Substitutions in a minibinder against a probable oligoribonuclease

The target was a probable oligoribonuclease from Aphidomorpha.

Target sequence: MLKFNNLITKLKPINKLNFRRKMSITINPKRHEHNIVWFDGEMTGLDYNRHALIEAAIIITDKNLNILAESPNIIIHQSDEVLENMEDWPKKQHALSGLTENVRKSNISIEQADQILYEFIKPFTPKGFCPLAGNSIYMDRTFIRKYMPKLESHLSYRLIDVSTLKELFKRWKPEVHNAAPKKSFQHRALDDIKESVEELKYYKNCLKL

Starting binder sequence: MTEEEQKARILELFGQVVDTVRRKYPGNDAYIEDVEERAEKYARQGSLEAAIQLLTAVLRAVQ

Structure prediction before any mutation:
Amino acid sequence: MLKFNNLITKLKPINKLNFRRKMSITINPKRHEHNIVWFDGEMTGLDYNRHALIEAAIIITDKNLNILAESPNIIIHQSDEVLENMEDWPKKQHALSGLTENVRKSNISIEQADQILYEFIKPFTPKGFCPLAGNSIYMDRTFIRKYMPKLESHLSYRLIDVSTLKELFKRWKPEVHNAAPKKSFQHRALDDIKESVEELKYYKNCLKL
Amino acid sequence: MTEEEQKARILELFGQVVDTVRRKYPGNDAYIEDVEERAEKYARQGSLEAAIQLLTAVLRAVQ
Repeated sequence: MLKFNNLITKLKPINKLNFRRKMSITINPKRHEHNIVWFDGEMTGLDYNRHALIEAAIIITDKNLNILAESPNIIIHQSDEVLENMEDWPKKQHALSGLTENVRKSNISIEQADQILYEFIKPFTPKGFCPLAGNSIYMDRTFIRKYMPKLESHLSYRLIDVSTLKELFKRWKPEVHNAAPKKSFQHRALDDIKESVEELKYYKNCLKL
Repeated sequence: MTEEEQKARILELFGQVVDTVRRKYPGNDAYIEDVEERAEKYARQGSLEAAIQLLTAVLRAVQ
């Protein structure tokens, strides 16, 4: 087992006397209430009562969709029982990609994933202000609400769902819809998020914003 | 990654967090201490992978 008693002593000393006043300050000048929290999760199915998160990632953008930071791609451990309850399509896809085996091997719990992603967004986001974003992000939100209370409590209740614009262009301007960047859906969570950000940039340009 | 390699990675990542925070956000060593405490908690629980991912997430947020 790693013994951390010497962690500080193995690195450059931290002057404890200079830390007397604990500071609850913003350490990142990129912190802003209009920042956007982009999320993508891989699940064992679409029913949050029966299914679980197995992979998650976050990208932070500003209001102009410039990427400010990317989280690590978190693979979340789930039991064999949870994995056996997987819907047929995800079961096949995750087996082919190797994600199912990586989930079995992972030592990261859902509670740790919640804490890690919460720590990631906190420097960028005042509590309660920043919306969750992605494609069909409502589905991801149901899993976050059930399994990730630290992340959920920090986010605005509002959403920025790129699929809303996709559906509107499909109906009102099919030529814009048909010219949109294609998604591959074979990618890991971070790559899927980047595709969603690029899709929203495309719509923003079409609206001359 | 072996357990020994994971421990080495944790120390490397924490060193990068310390250096980055001290350089870009001087006067915020309390944040560094909070990060260390959480990483140590995960390591004591045998969750070396979680400690690595926590430190990776922190480093990406402060860079």

Every structure and binding outcome described here came from computation rather than experiment.

Step 1. Here E36→R, in helix 2 of the binder, was examined. Predicted binding was greatly enhanced by it. The glutamate had rested against target L7 and I8, whereas the arginine only grazed target I8, L11 and K12. Elsewhere, binder S47 gained a hydrogen bond to the backbone of target N107, and binder D34 came near the like charge of target E119. The arginine's own contacts did not explain the gain, which may have reflected a shift in how the binder sat. R36 was carried forward.

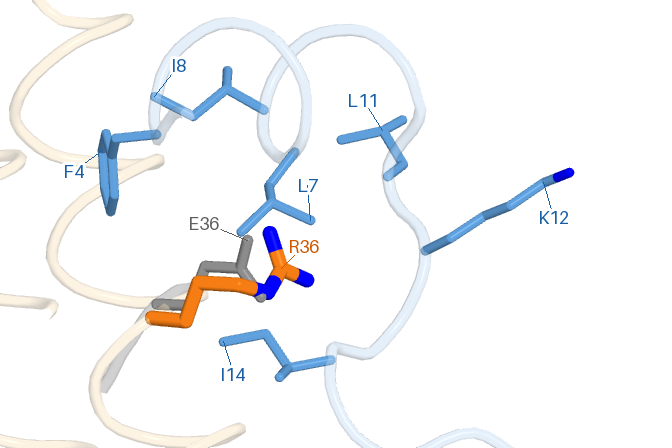
Binder E36→R near target L7, I8, L11 and K12, with the old side chain in gray, the new one in orange and target residues in blue. Here and below, any dashes link polar atoms that lie close in one sampled model; some don't hold up in repeat predictions, and the text doesn't count them.

Step 2. The binder bearing E40→Y and A61→W was predicted to engage the target far less tightly than the running best did. In helix 2, E40 had touched target I8, and in helix 3, A61 had lain against target F120 and F124. The variant could not be placed reliably on the target. Either large ring might have crowded the interface, but their effects could not be separated, and neither was kept.

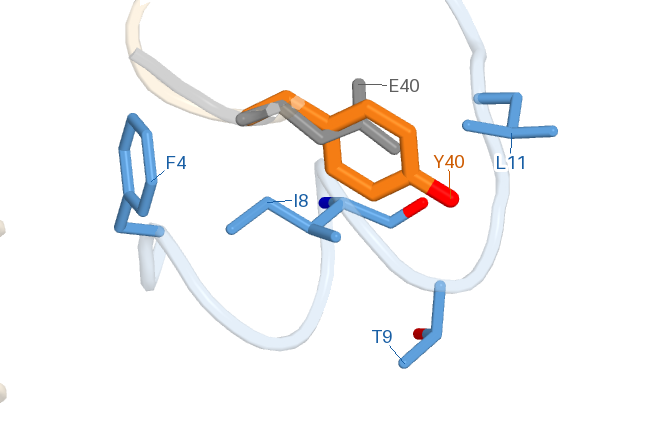
Binder E40→Y near target F4, I8, T9 and L11, with the variant laid onto the earlier design's pose.

Step 3. In silico, R36→E together with Q63→S was expected to lower affinity. The restored glutamate settled against target I8, and binder Y31 gained contact with target I27. At the binder's C terminus, Q63 had brushed target K30, while serine found no steady partner. Undoing step 1 was a plausible cause of the loss, although the serine could have contributed. The running best stood.

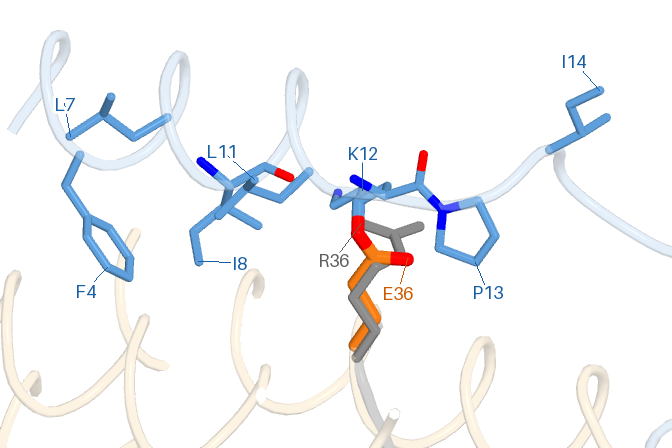
Binder R36→E near target L7, I8, L11 and K12.

Step 4. With A61→L, the modelled binder held the target much more loosely. No dependable bound arrangement emerged for the variant. Because the substitution came alone, it suggested that the methyl group of A61 already filled the space beside target F120 and F124, leaving too little room even for a side chain that ordinarily suits aromatic neighbors. The same reading fitted the tryptophan of step 2. Alanine stayed.

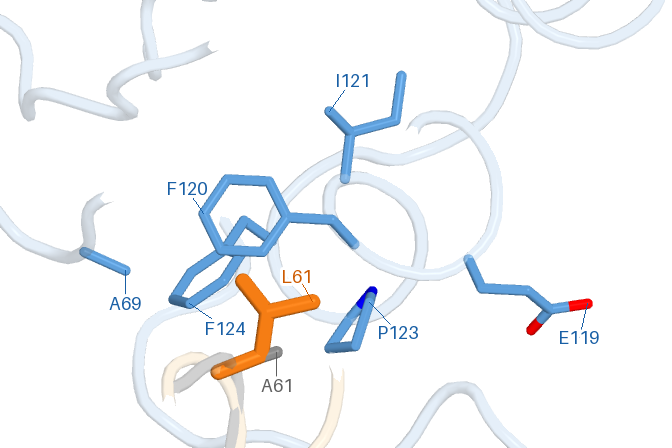
Binder A61→L near target F120, P123 and F124, with the variant superimposed on the earlier design's pose.

Step 5. Relative to the running best, E49→S seemed to strongly disfavor complex formation in the model. Early in helix 3, E49 had hydrogen-bonded to the backbone of target N107 and leaned on target I108. Serine scarcely reached either, and binder S47 also lost its bond to that backbone. Serine was probably too short to replace glutamate as an anchor on this target loop, and E49 was retained.

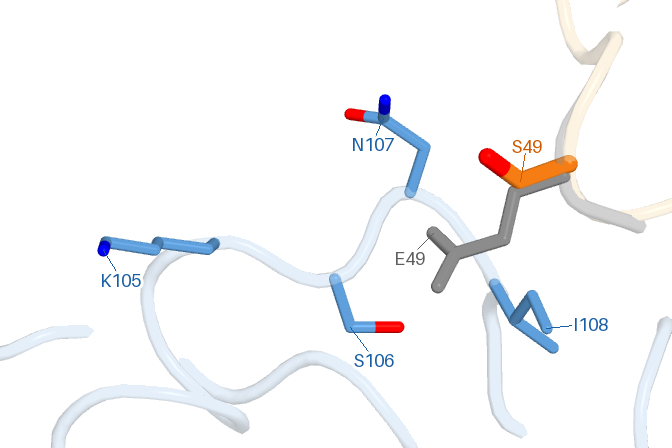
Binder E49→S beside target K105, S106, N107 and I108.

Step 6. Here D29→L, at the start of helix 2, was examined. Computed binding was diminished by it. The aspartate had lain against target N15, whereas the leucine made only glancing contact with target I14. Binder D34 was no longer close to the like charge of target E119, but any relief was evidently insufficient. Aspartate often stabilizes the first turn of a helix and may also have suited the polar asparagine better. D29 stayed.

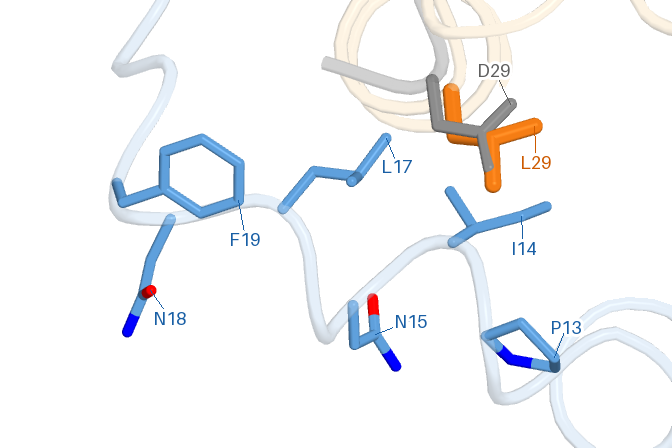
Binder D29→L near target I14, N15 and F19.

Step 7. The binder bearing A50→Y was predicted to engage the target far less tightly than the running best did. A50, in helix 3, had sat directly against target Q112, and the tyrosine variant had no trustworthy placement. An alanine in contact implies that its helix runs close to the target, so the ring probably could not fit. The substitution was discarded.

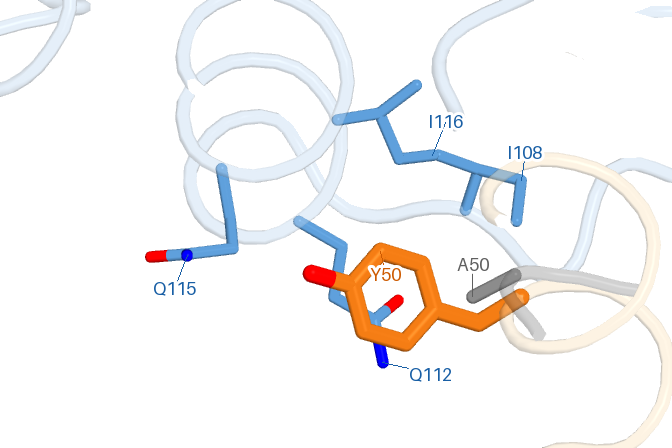
Binder A50→Y near target I108, Q112, Q115 and I116.

Step 8. In silico, L11→E together with A57→S was expected to lower affinity sharply. Binder L11, in helix 1, had no consistent target contact in the running best, while A57, in helix 3, nestled against target P72 and F120. The variant's position on the target was uncertain. Serine may have put a hydroxyl into a nonpolar contact, or glutamate may have disturbed the binder's own helix packing. Both were dropped.

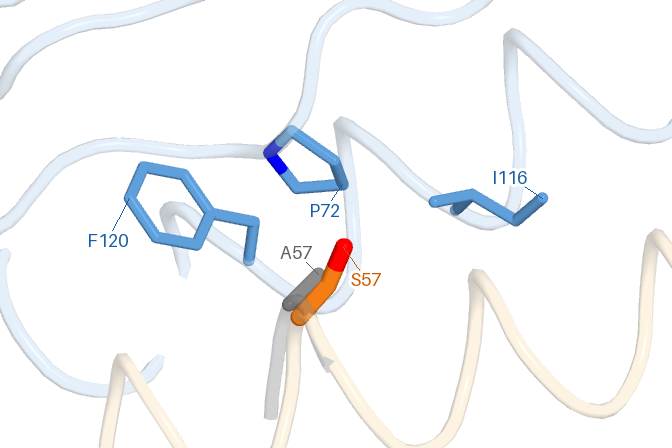
Binder A57→S near target P72, I116 and F120.

Step 9. With Y42→F, the modelled binder held the target much more tightly. This helix 2 tyrosine had contacted target Q112 and I116, and phenylalanine kept both while adding target Q115. Removing the hydroxyl probably let the ring settle against the isoleucine and the glutamine methylenes without the cost of burying a polar group. F42 joined R36 in the running best.

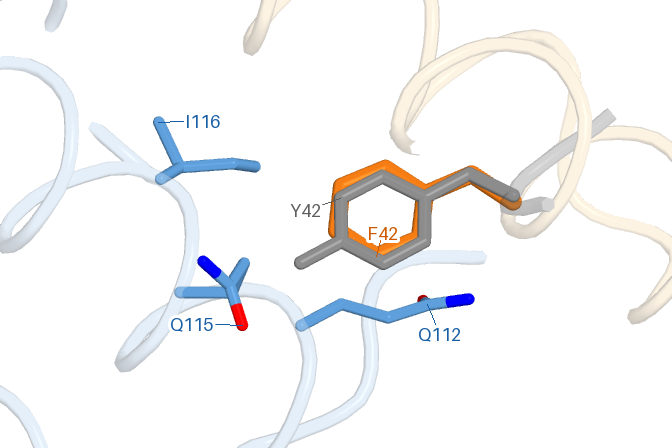
Binder Y42→F beside target Q112, Q115 and I116.

Step 10. Relative to the running best, Y31→D seemed to strongly disfavor the predicted complex. Both side chains touched target I25 from helix 2, but in the variant binder R38 no longer lay against target Q115. A short carboxylate was probably a poor substitute for a broad ring beside an isoleucine, and the change at R38 suggested an effect farther along the helix. Y31 was retained.

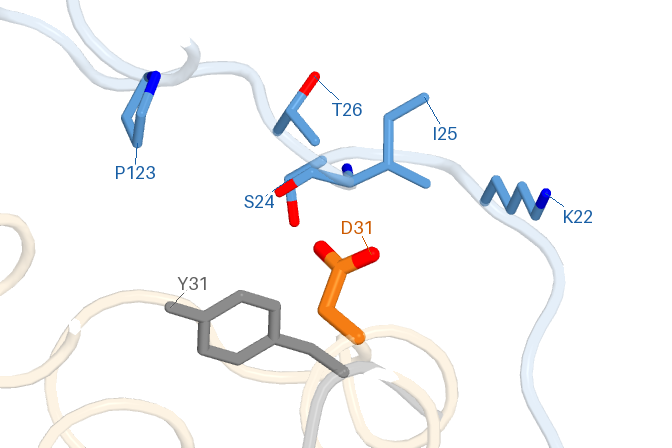
Binder Y31→D near target K22, I25 and P123.

Step 11. Here E49→Y was examined. Predicted binding was diminished by it. Tyrosine preserved the packing against target I108 but lost the hydrogen bond to the backbone of target N107, although binder S47 gained a bond to that residue. Taken with step 5, this suggested that the position needed both reach and a well-placed hydrogen bond acceptor. Glutamate offered both and stayed.

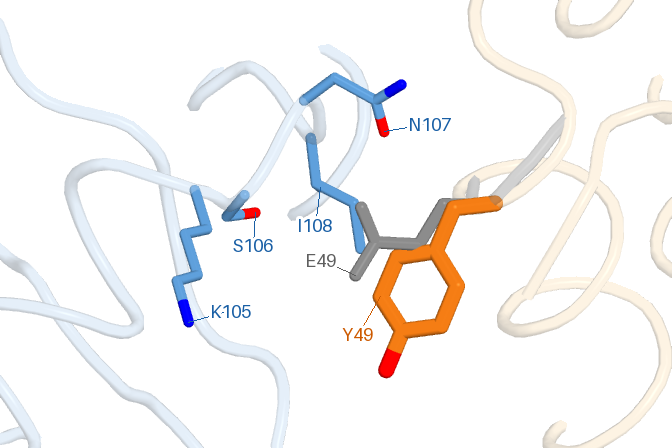
Binder E49→Y beside target K105, S106, N107 and I108.

Step 12. The binder bearing A30→T and F42→I was computed to engage the target far less tightly than the running best did. A30 had touched target F19, and F42 had spanned target Q112, Q115 and I116. The variant's placement was too doubtful for new contacts to be read. Both incoming residues were β-branched, which may have strained helix 2, and isoleucine lacked the flat face of the ring. Neither could be blamed alone, and neither was kept.

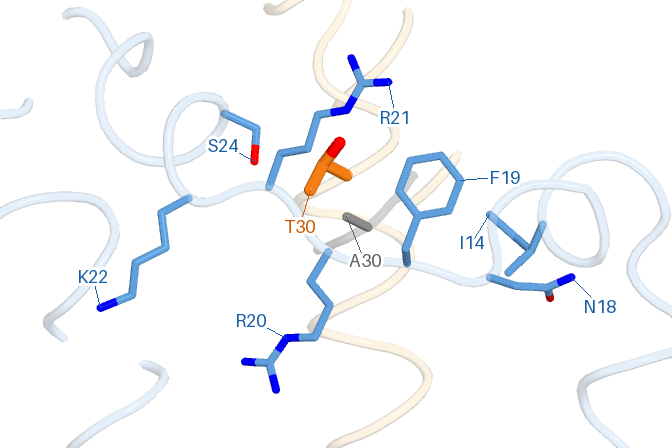
Binder A30→T near target I14, N18, F19 and K22.

Step 13. In silico, R38→K together with Q45→E, both in helix 2, was expected to raise affinity. Lysine kept the salt bridge to target E119, remained near the like charge of target K122 and gave up contact with target Q115. E45 hydrogen-bonded to target Q112, as the glutamine had. A charged acceptor may have strengthened that bond, or lysine may have fitted the salt bridge better, but the contacts did not settle which. Both were carried forward.

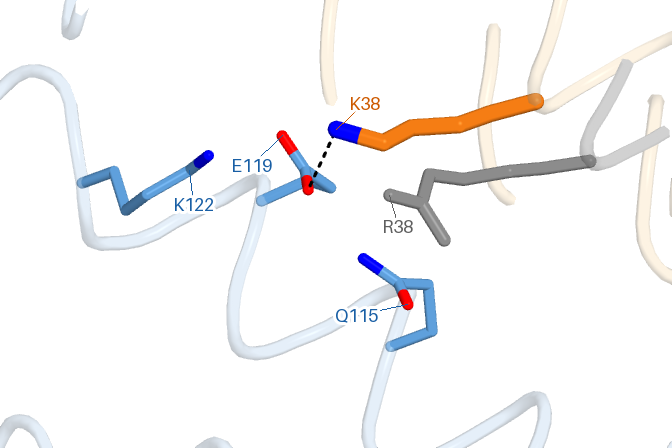
Binder R38→K beside target Q115, E119 and K122.

Step 14. With R36→E alone, the modelled binder held the target about as tightly as the running best did. The arginine had by now come to rest on target L11. Glutamate instead met target L7 and I8 and hydrogen-bonded to the backbone of the latter, while binder E40 lost its contact with target I8. These exchanges may have cancelled out, and the advantage of arginine in step 1 apparently depended on the surrounding sequence. R36 stayed.

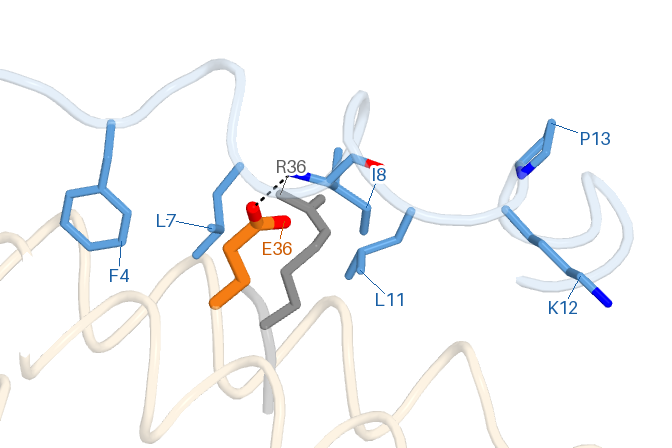
Binder R36→E near target F4, L7, I8 and L11.

Step 15. Relative to the running best, R44→F seemed to leave predicted complex formation essentially unaffected. This helix 2 arginine had only skimmed target N5, and phenylalanine made no lasting contact. The position probably lay too far toward the rim for either charge or ring to matter much. The substitution was not adopted.

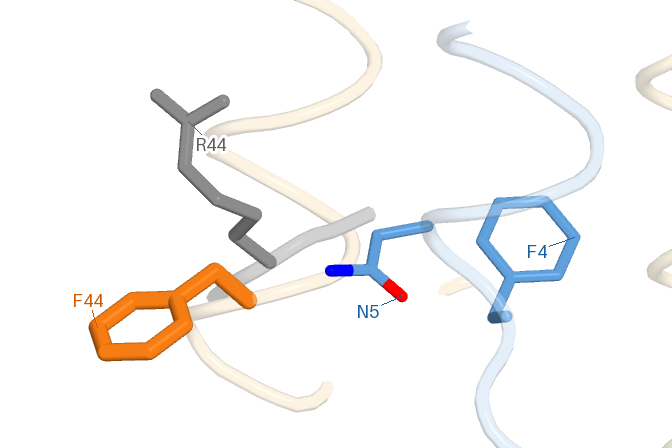
Binder R44→F near target F4 and N5.

Step 16. Here L11→G, in binder helix 1, was examined. Computed binding was largely unaffected by it. The leucine had touched target L7, and glycine lost that contact, which therefore appeared dispensable. This made A57→S the likelier culprit in step 8, although a glutamate at binder position 11 could have carried a cost that glycine did not. The leucine was kept.

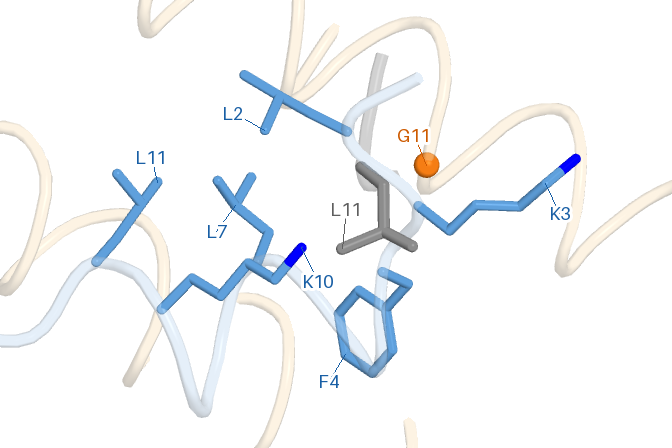
Binder L11→G near target F4, L7, K10 and L11.

The overall best was the design from step 13. It carried E36→R, R38→K, Y42→F and Q45→E, and was predicted to bind far better than the starting binder.

Final binder sequence: MTEEEQKARILELFGQVVDTVRRKYPGNDAYIEDVREKAEKFAREGSLEAAIQLLTAVLRAVQ

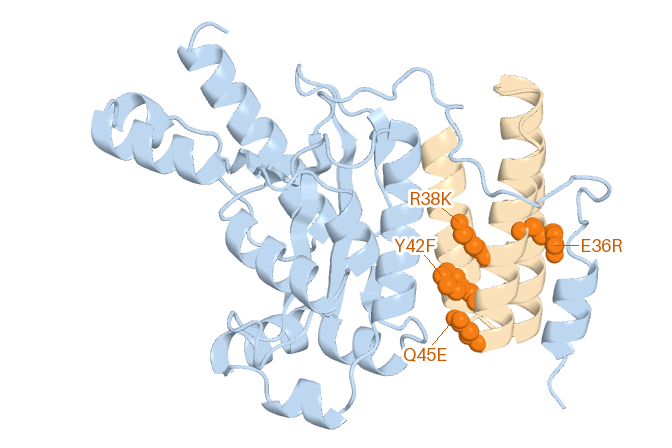
The whole final complex, with the target in pale blue, the binder in pale orange and the side chains that differ from the start as orange spheres.

In the confidently modelled final complex, binder helices 2 and 3 carried most of the interface. Along helix 3, the predictions favored small residues at the closest contacts: A50 against target Q112, A61 against target F120 and F124 and, less certainly, A57 against target P72 and F120. They also favored glutamate at binder position 49, reaching the backbone of target N107.

Along helix 2, they favored phenylalanine at position 42 against target Q112, Q115 and I116, tyrosine at 31 against target I25 and I27, and aspartate over leucine at 29. Binder K38 and E45 were favored as a pair, facing target E119 and Q112, while the preference for arginine at 36 depended on context. Binder positions 11 and 44 tolerated the single substitutions tried. The predictions argued against adding bulk at binder positions 50 or 61, giving up the hydrogen bond at 49, or replacing the ring at 31 with a short acidic side chain.